# Substitutions in a nanobody directed at Mth938 domain-containing protein

The target was Mth938 domain-containing protein, and the binder was a 116-residue nanobody (VHH).

Target sequence: MMASEQSPKIASVAWGHMEIAGLEPGKDFKLYPGGGRPWDWGETGMRHNPGIRVADVEELLQKGATTIVLSQGMDLKLQIDPATISYLEGKGITVHVAETRKAVDIYNLLAGTTAVGGLFHSTC

Starting nanobody: QLQLVESGGGLVQAGGSMRLSCAASGSFIDYIAGWHRQAPGKQRELVAAIIDDVTLYDDSVKGRFTISRDNTKNTVYLQMNSLKVEDTAVYYCARSTSSRVGYYYWGQGTQVTVSS

In silico complex, binder last:
Amino acid sequence: MMASEQSPKIASVAWGHMEIAGLEPGKDFKLYPGGGRPWDWGETGMRHNPGIRVADVEELLQKGATTIVLSQGMDLKLQIDPATISYLEGKGITVHVAETRKAVDIYNLLAGTTAVGGLFHSTC
Amino acid sequence: QLQLVESGGGLVQAGGSMRLSCAASGSFIDYIAGWHRQAPGKQRELVAAIIDDVTLYDDSVKGRFTISRDNTKNTVYLQMNSLKVEDTAVYYCARSTSSRVGYYYWGQGTQVTVSS
């Protein structure tokens, strides 16, 4: 609810390009209450398949997200490991999975009033 | 020109129910439709929204409020059950036909007052 804990809004999204308030433009982002940063897939060995794993979402929880939005890429190539969904739901976290443009819209509606985090991939 | 008209607000007893309606003039297909509220001295906050086929609710209203859409009447509804004094606010409808625009059109608001 306080400004320092508010999740940043996504100002624009296009193929290979995202603009987030207060951050440098980039292709992939982790966003969470209080901020965000470039999402480097090398940090966890992330690949399109099996996709987003528990390790990829832990920082969002540590930053206080109670709702998490996971993007599937603009061509739906980014998978979400089912174990990740089970893990989040087991912790009482609301999860939304969607194509990246729709994921951005869901996230932006929540960012004003909810402790929302998300992983955004703006290519395939 | 698109105009949104909210209706259904008023005074209601705690524990009661109320349904808000948001009718749009003209014809359009919503991509985003939702309800926000603003209590005295507070920021306007999301209550509920529909984005395409996904519904979203603020945690404070989950299980008590239901957003729905009737495309044949070009109307979006907010069914509010188990109302609490803290639900007292001006409720605003917002609708858009376009993704990434967020809300484009806002209603003028309807007062909901919940008495103990």

The site centred on a target helix bearing charged R101, K102 and D105 and hydrophobic I106, L109 and L110, bordered by strand residues A11, S12, V13 and H96 and loop residue T113. Numbering is sequential along each chain and follows no antibody scheme. None of these nanobodies was made or assayed; all structures and binding effects were predicted.

Initially, the binder's CDR2 supplied most of the interface: I51 and L56 lay against target I106 and L109, while D52 and D53 formed salt bridges with target K102. Each mutant was built from and compared with the best design so far, called the template.

## 1. I51L

Binder I51, in CDR2, packed against target D105, I106 and L109. The mutant carrying I51L was predicted to bind far less well than the template. It had no reliable pose. Because leucine is similarly hydrophobic, the fit against the helix probably depended on isoleucine's β-branched shape.

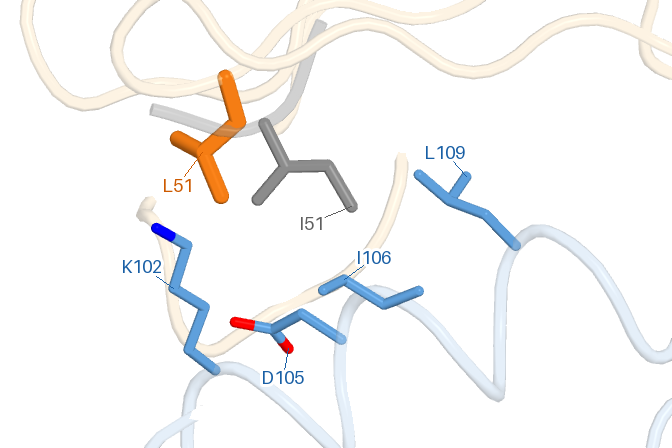
I51L laid onto the template's pose, with the old side chain gray, the new one orange, and target K102, D105, I106 and L109 blue. Only one of the repeated predictions is pictured each time, with dashes for its possible hydrogen bonds; the text counts only contacts that most of the models share.

## 2. S99N and Y103K

In CDR3, S99 grazed target D105, and Y103 had no stable contact. With S99N and Y103K, modelled binding appeared diminished. The mutant could not be placed with confidence, and the effects of the two substitutions could not be separated.

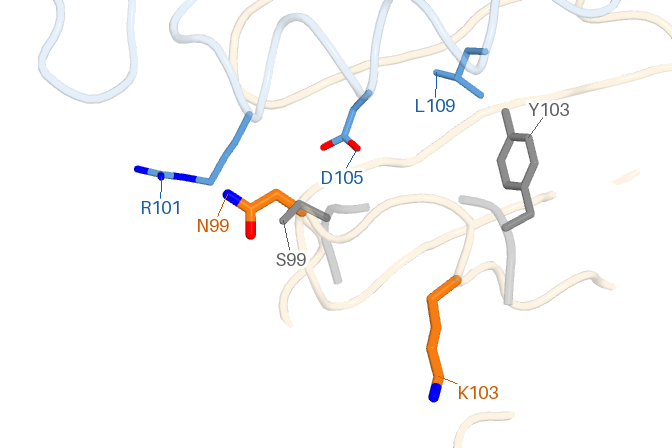
S99N and Y103K with target R101, D105 and L109.

## 3. S99Y

The same serine, at the edge of target D105, was replaced alone. Following S99Y, the binder was expected to bind much less tightly. No dependable pose emerged, suggesting that there was too little room for an aromatic ring here.

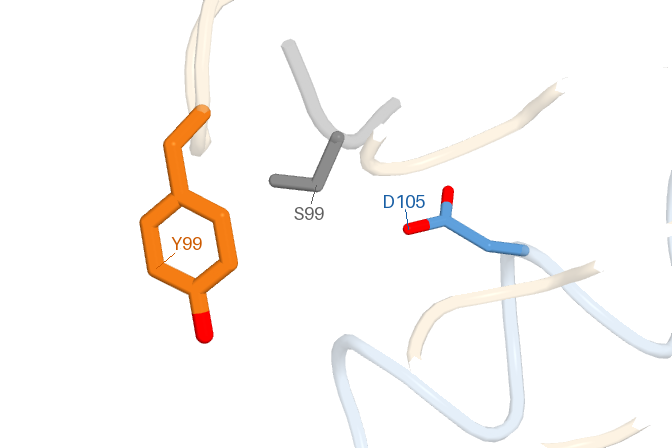
S99Y laid onto the template's pose, with target D105.

## 4. D58N and S99G

CDR2 residue D58 lightly touched target T113 and T114, as binder S99 did target D105. Together, D58N and S99G seemed to leave predicted affinity higher, and this mutant became the template. N58 still brushed T113, and G99 brushed D105. These marginal contacts did not explain the gain, which could have come from the lost charge, glycine's backbone freedom, or both.

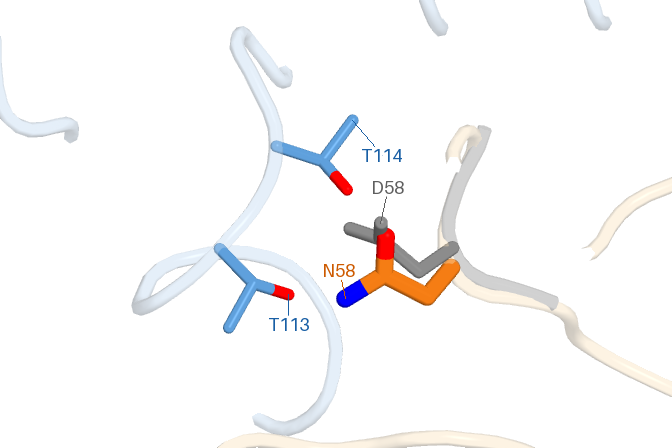
D58N with target T113 and T114.

## 5. F28L and Y104P

F28 in CDR1 made no lasting contact, whereas Y104 in CDR3 rested on target L109. Under F28L and Y104P, computed binding was essentially unaffected, and the template was kept. Neither new residue engaged the target, but binder Y103 now lay against L109, so one tyrosine may have stood in for the other.

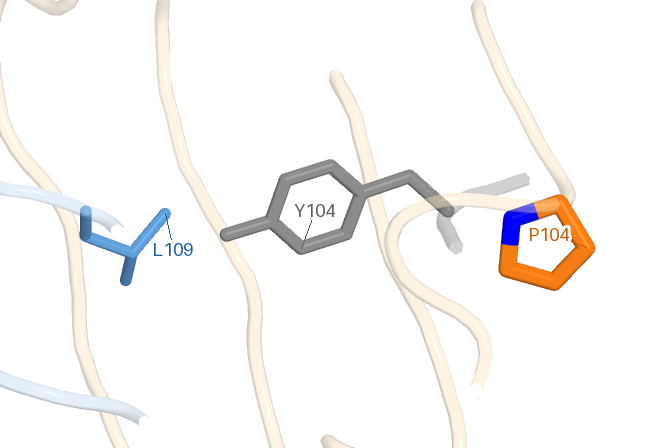
Y104P with target L109.

## 6. I32T

CDR1 residue I32 only just reached target L109. The I32T mutant was predicted to bind less strongly. T32 and the binder's G102 backbone formed hydrogen bonds to target D105, while binder Y31 lost its own. Binder V101 and Y103 also met target V104 and L109, respectively. The new contacts apparently did not repay the loss of the Y31 bond and of isoleucine's nonpolar bulk.

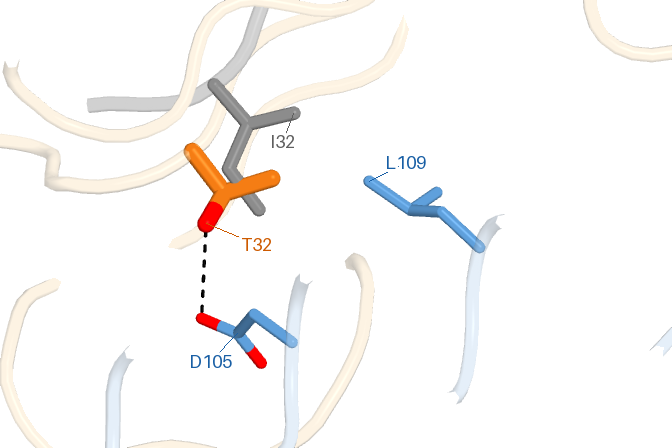
I32T with target D105 and L109.

## 7. Y31D, L56W and G99Y

Y31 in CDR1 hydrogen-bonded to target D105, L56 in CDR2 covered target H96, I106 and L109, and G99 in CDR3 skimmed D105. The mutant carrying Y31D, L56W and G99Y fell far below the template in predicted binding. Its placement was uncertain. An acid facing D105 and two bulky rings were all plausible causes, although only tyrosine at 99 had been unfavorable on its own.

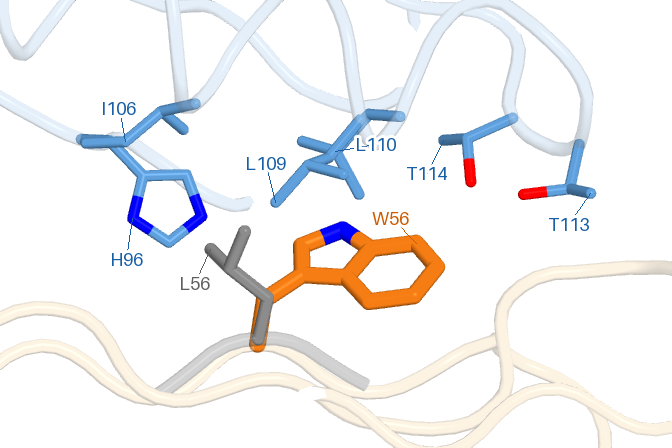
L56W laid onto the template's pose, with target H96, I106, L109, L110, T113 and T114.

## 8. G99N

Binder G99 made only glancing contact with target D105. In the presence of G99N, modelled binding appeared about the same, so glycine was retained. N99 touched D105 just as lightly. The position thus seemed to accept a modest neutral side chain, hinting that Y103K was the liability in mutant 2, although the templates differed.

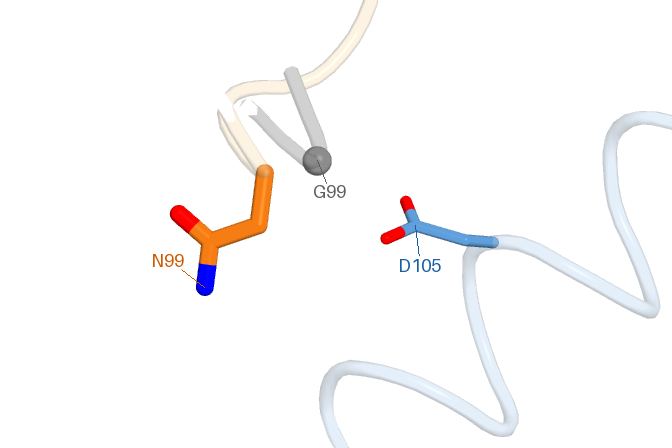
G99N with target D105.

## 9. A33V, N58D and S98R

A33 in CDR1 and S98 in CDR3 had no stable contacts, and N58 in CDR2 brushed target T113. Following A33V, S98R and the reversion N58D, the binder was expected to bind more tightly, and it became the template.

None of the new residues held a steady contact, but the pose shifted. Binder D30 gained a salt bridge to target K102, and binder I32 settled against target D105. Binder Y31 lost its hydrogen bond to D105, I51 its packing on D105, and framework L46 its packing on target L109. The benefit probably arose from this repositioning and could not be assigned to any one substitution.

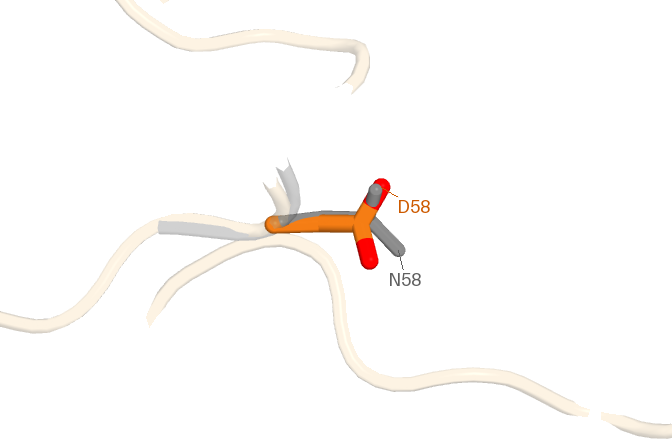
N58D, with the old binder laid onto the new pose and no target residue close enough to draw.

## 10. I32N, L56T and V101L

Binder I32, L56 and V101, one in each CDR, lay against target D105, L109 and A11, respectively. I32N, L56T and V101L seemed to leave predicted affinity far lower. No reliable pose was obtained. Making two packing residues more polar was a likely cause, though the larger leucine at 101 could also have contributed.

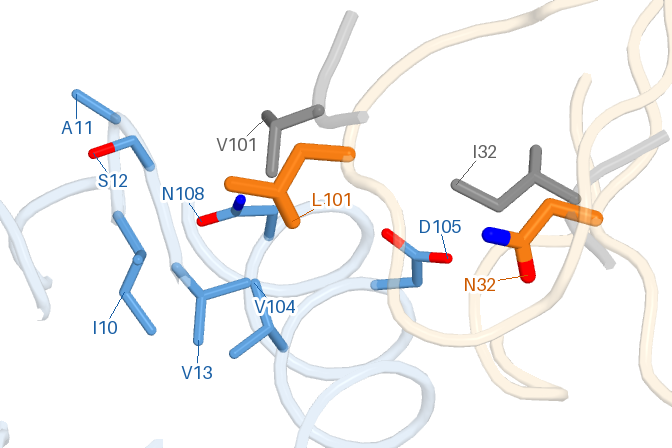
V101L and I32N laid onto the template's pose, with target I10, A11, S12, V13, V104, D105 and N108.

## 11. D30N, D52L and V101W

D30 in CDR1 and D52 in CDR2 both formed salt bridges with target K102, while V101 in CDR3 contacted target A11. Under D30N, D52L and V101W, computed binding was far worse. The mutant lacked a well-defined pose. Removing both of the lysine's charged partners probably mattered, and tryptophan may have crowded the target strand.

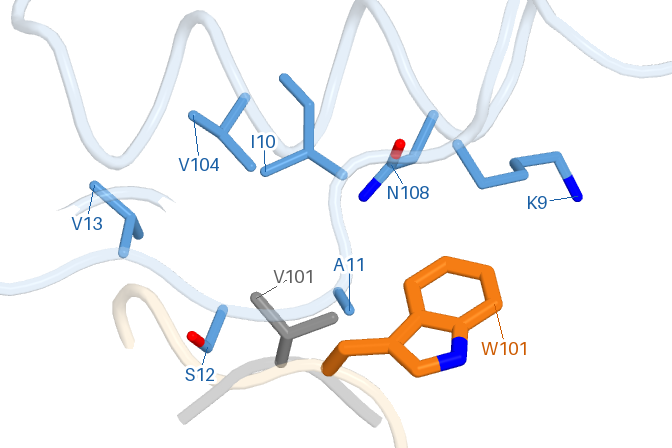
V101W laid onto the template's pose, with target K9 through V13, V104 and N108.

## 12. L56I

In the template, CDR2 residue L56 rested on target L109. The L56I mutant was predicted to bind more strongly and was carried forward. I56 kept that contact, binder A49 joined it on L109, and binder V54 traded L109 for target H96. Branching nearer the backbone may have let CDR2 fit this hydrophobic patch more closely.

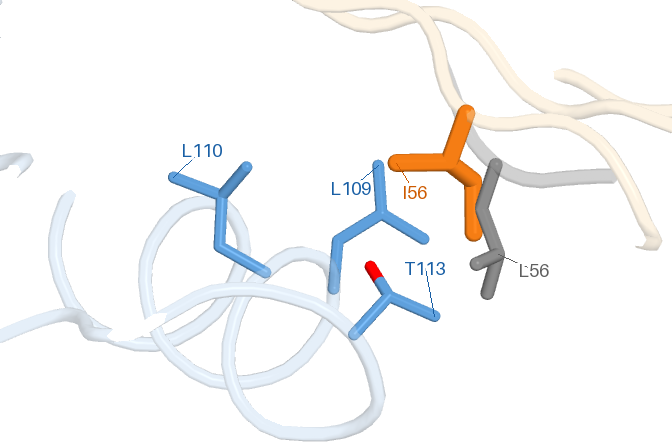
L56I with target L109, L110 and T113.

## 13. D53P

By this stage, D53 in CDR2 only grazed target H96. The mutant carrying D53P underperformed the template in predicted binding. P53 still grazed H96, and binder R98 gained contact with target R101, but binder D52 exchanged its salt bridge to target K102 for a backbone hydrogen bond. Proline probably reshaped the turn at the expense of the neighboring charge pair.

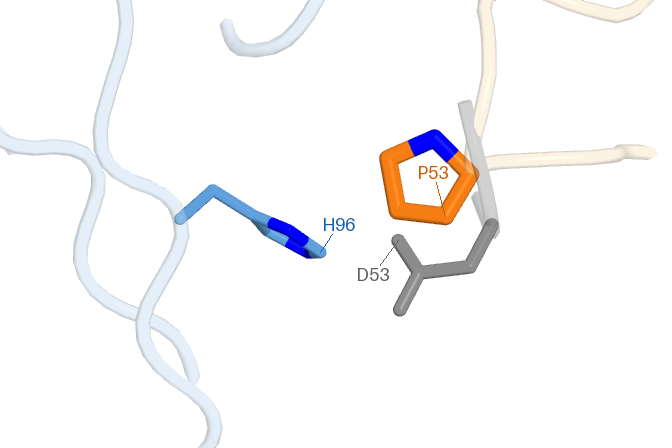
D53P with target H96.

## 14. D30E

CDR1 residue D30 packed against target K102 and paired with its charge. With D30E, modelled binding appeared greatly diminished. E30 still lay against K102 but formed no salt bridge. Negative charge alone was apparently insufficient, with the extra methylene likely misplacing the carboxylate.

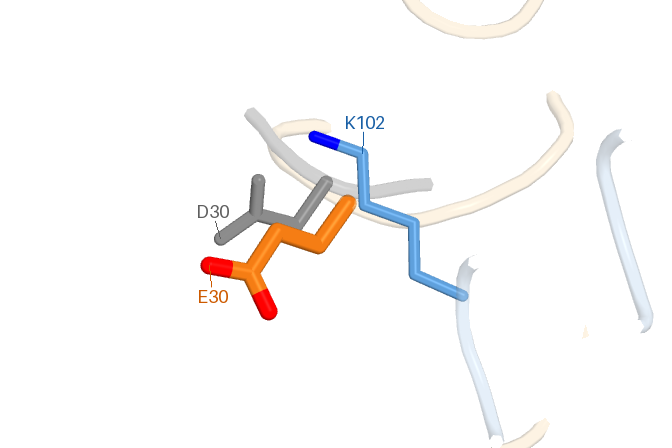
D30E with target K102.

## 15. D30T and G99E

Binder D30 bridged to target K102, and binder G99 now lightly touched target V13 and R101. Following D30T and G99E, the binder was expected to bind far less tightly. Neither new residue kept a stable contact, and the pose moved. Starting contacts returned, including binder Y31 with target D105 and binder L46 with target L109, while binder I32, A49 and I51 lost their packing on D105, L109 and K102, respectively. This suggested that D30 anchored the template's pose, although G99E may have shared responsibility.

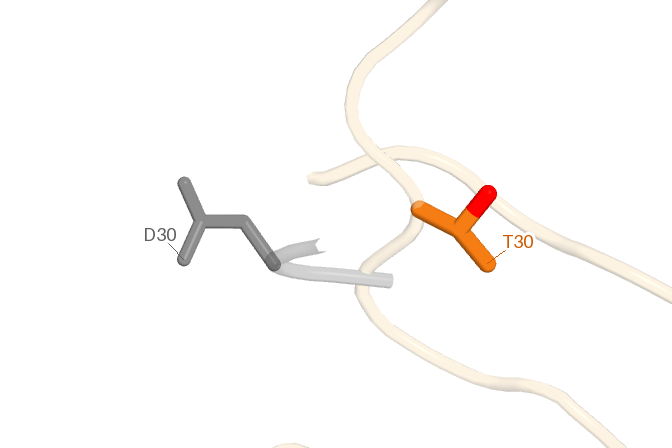
D30T, with the old binder laid onto the new pose and no target residue near enough to draw.

## 16. D30A

Binder D30, the CDR1 partner of target K102, was shortened to alanine. D30A seemed to leave computed affinity much lower. No trustworthy pose remained. Alanine removes the carboxylate without adding bulk, which pointed to the missing salt bridge as the cause.

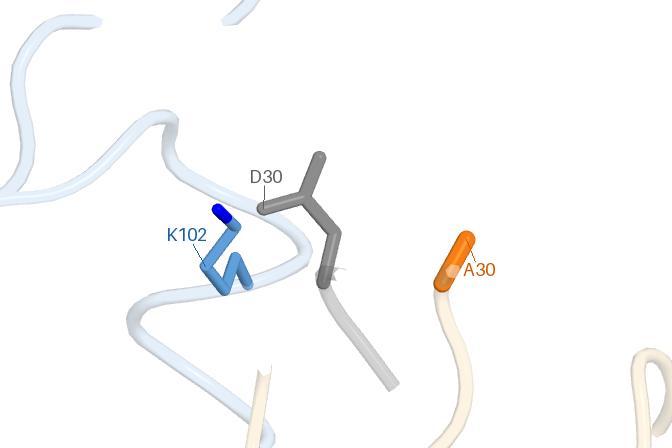
D30A with target K102.

## 17. T97D

T97 in CDR3 had no persistent contact with the target. Under T97D, predicted binding was better, and the mutant became the template. D97 also lacked a steady contact, but binder V101 gained packing against target S12. The effect was presumably indirect, perhaps through a CDR3 conformation better matched to the strand.

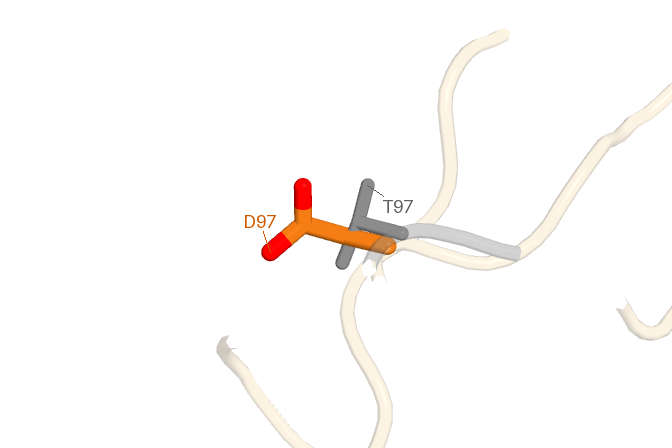
T97D, with no target residue close enough to draw.

## 18. R98E

CDR3 residue R98 lay against target R101. The R98E mutant was predicted to bind less strongly. E98 made no stable contact, despite the opposite charge on R101. Arginines can stack in spite of their like charges, and the shorter glutamate probably could not replace that packing; repulsion from binder D97 or target D105 was also possible.

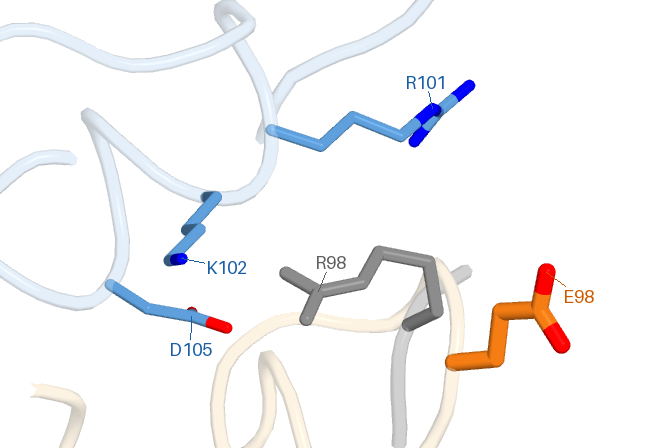
R98E with target R101, K102 and D105.

## Final design

The best design was mutant 17, which differed from the start by A33V, L56I, T97D, S98R and S99G. It was predicted to bind far better than the starting nanobody, and its interface was modelled with confidence.

Final nanobody: QLQLVESGGGLVQAGGSMRLSCAASGSFIDYIVGWHRQAPGKQRELVAAIIDDVTIYDDSVKGRFTISRDNTKNTVYLQMNSLKVEDTAVYYCARSDRGRVGYYYWGQGTQVTVSS

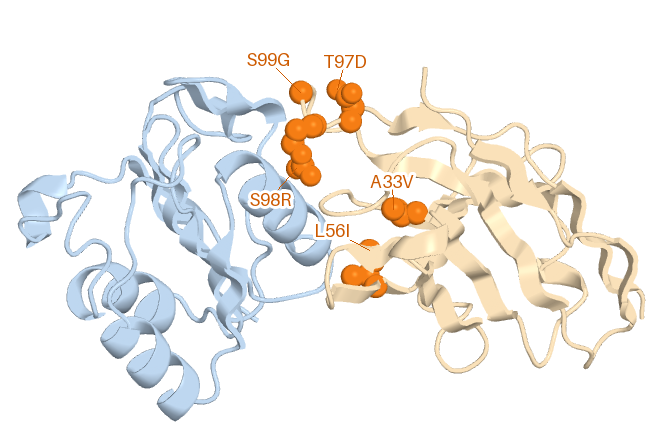
The final complex, with the target pale blue, the binder pale orange, and side chains that differ from the start as orange spheres.

## What the target favors in a binder

The predictions favored two aspartates, binder D30 and D52, paired with target K102. Position 30 was especially strict, as even glutamate was a poor replacement. They also favored compact aliphatic side chains along the helix: binder I32 on target D105 and L109, I51 on K102 and I106, A49 and I56 on L109, and V54 on L110 and nearby H96. Isoleucine was preferred to leucine at both 51 and 56.

In CDR3, the favored arrangement placed R98 against target R101 and V101 against target A11 and S12, with aspartate at 97 and a small neutral residue at 99. Several predicted gains came from substitutions with little direct contact, so residues that position the loops deserve attention too.

The predictions argued against replacing D30, and against threonine at 32, proline at 53, glutamate at 98 and tyrosine at 99. Tryptophan or threonine at 56 and larger residues at 101 also looked unfavorable, but were seen only alongside other substitutions.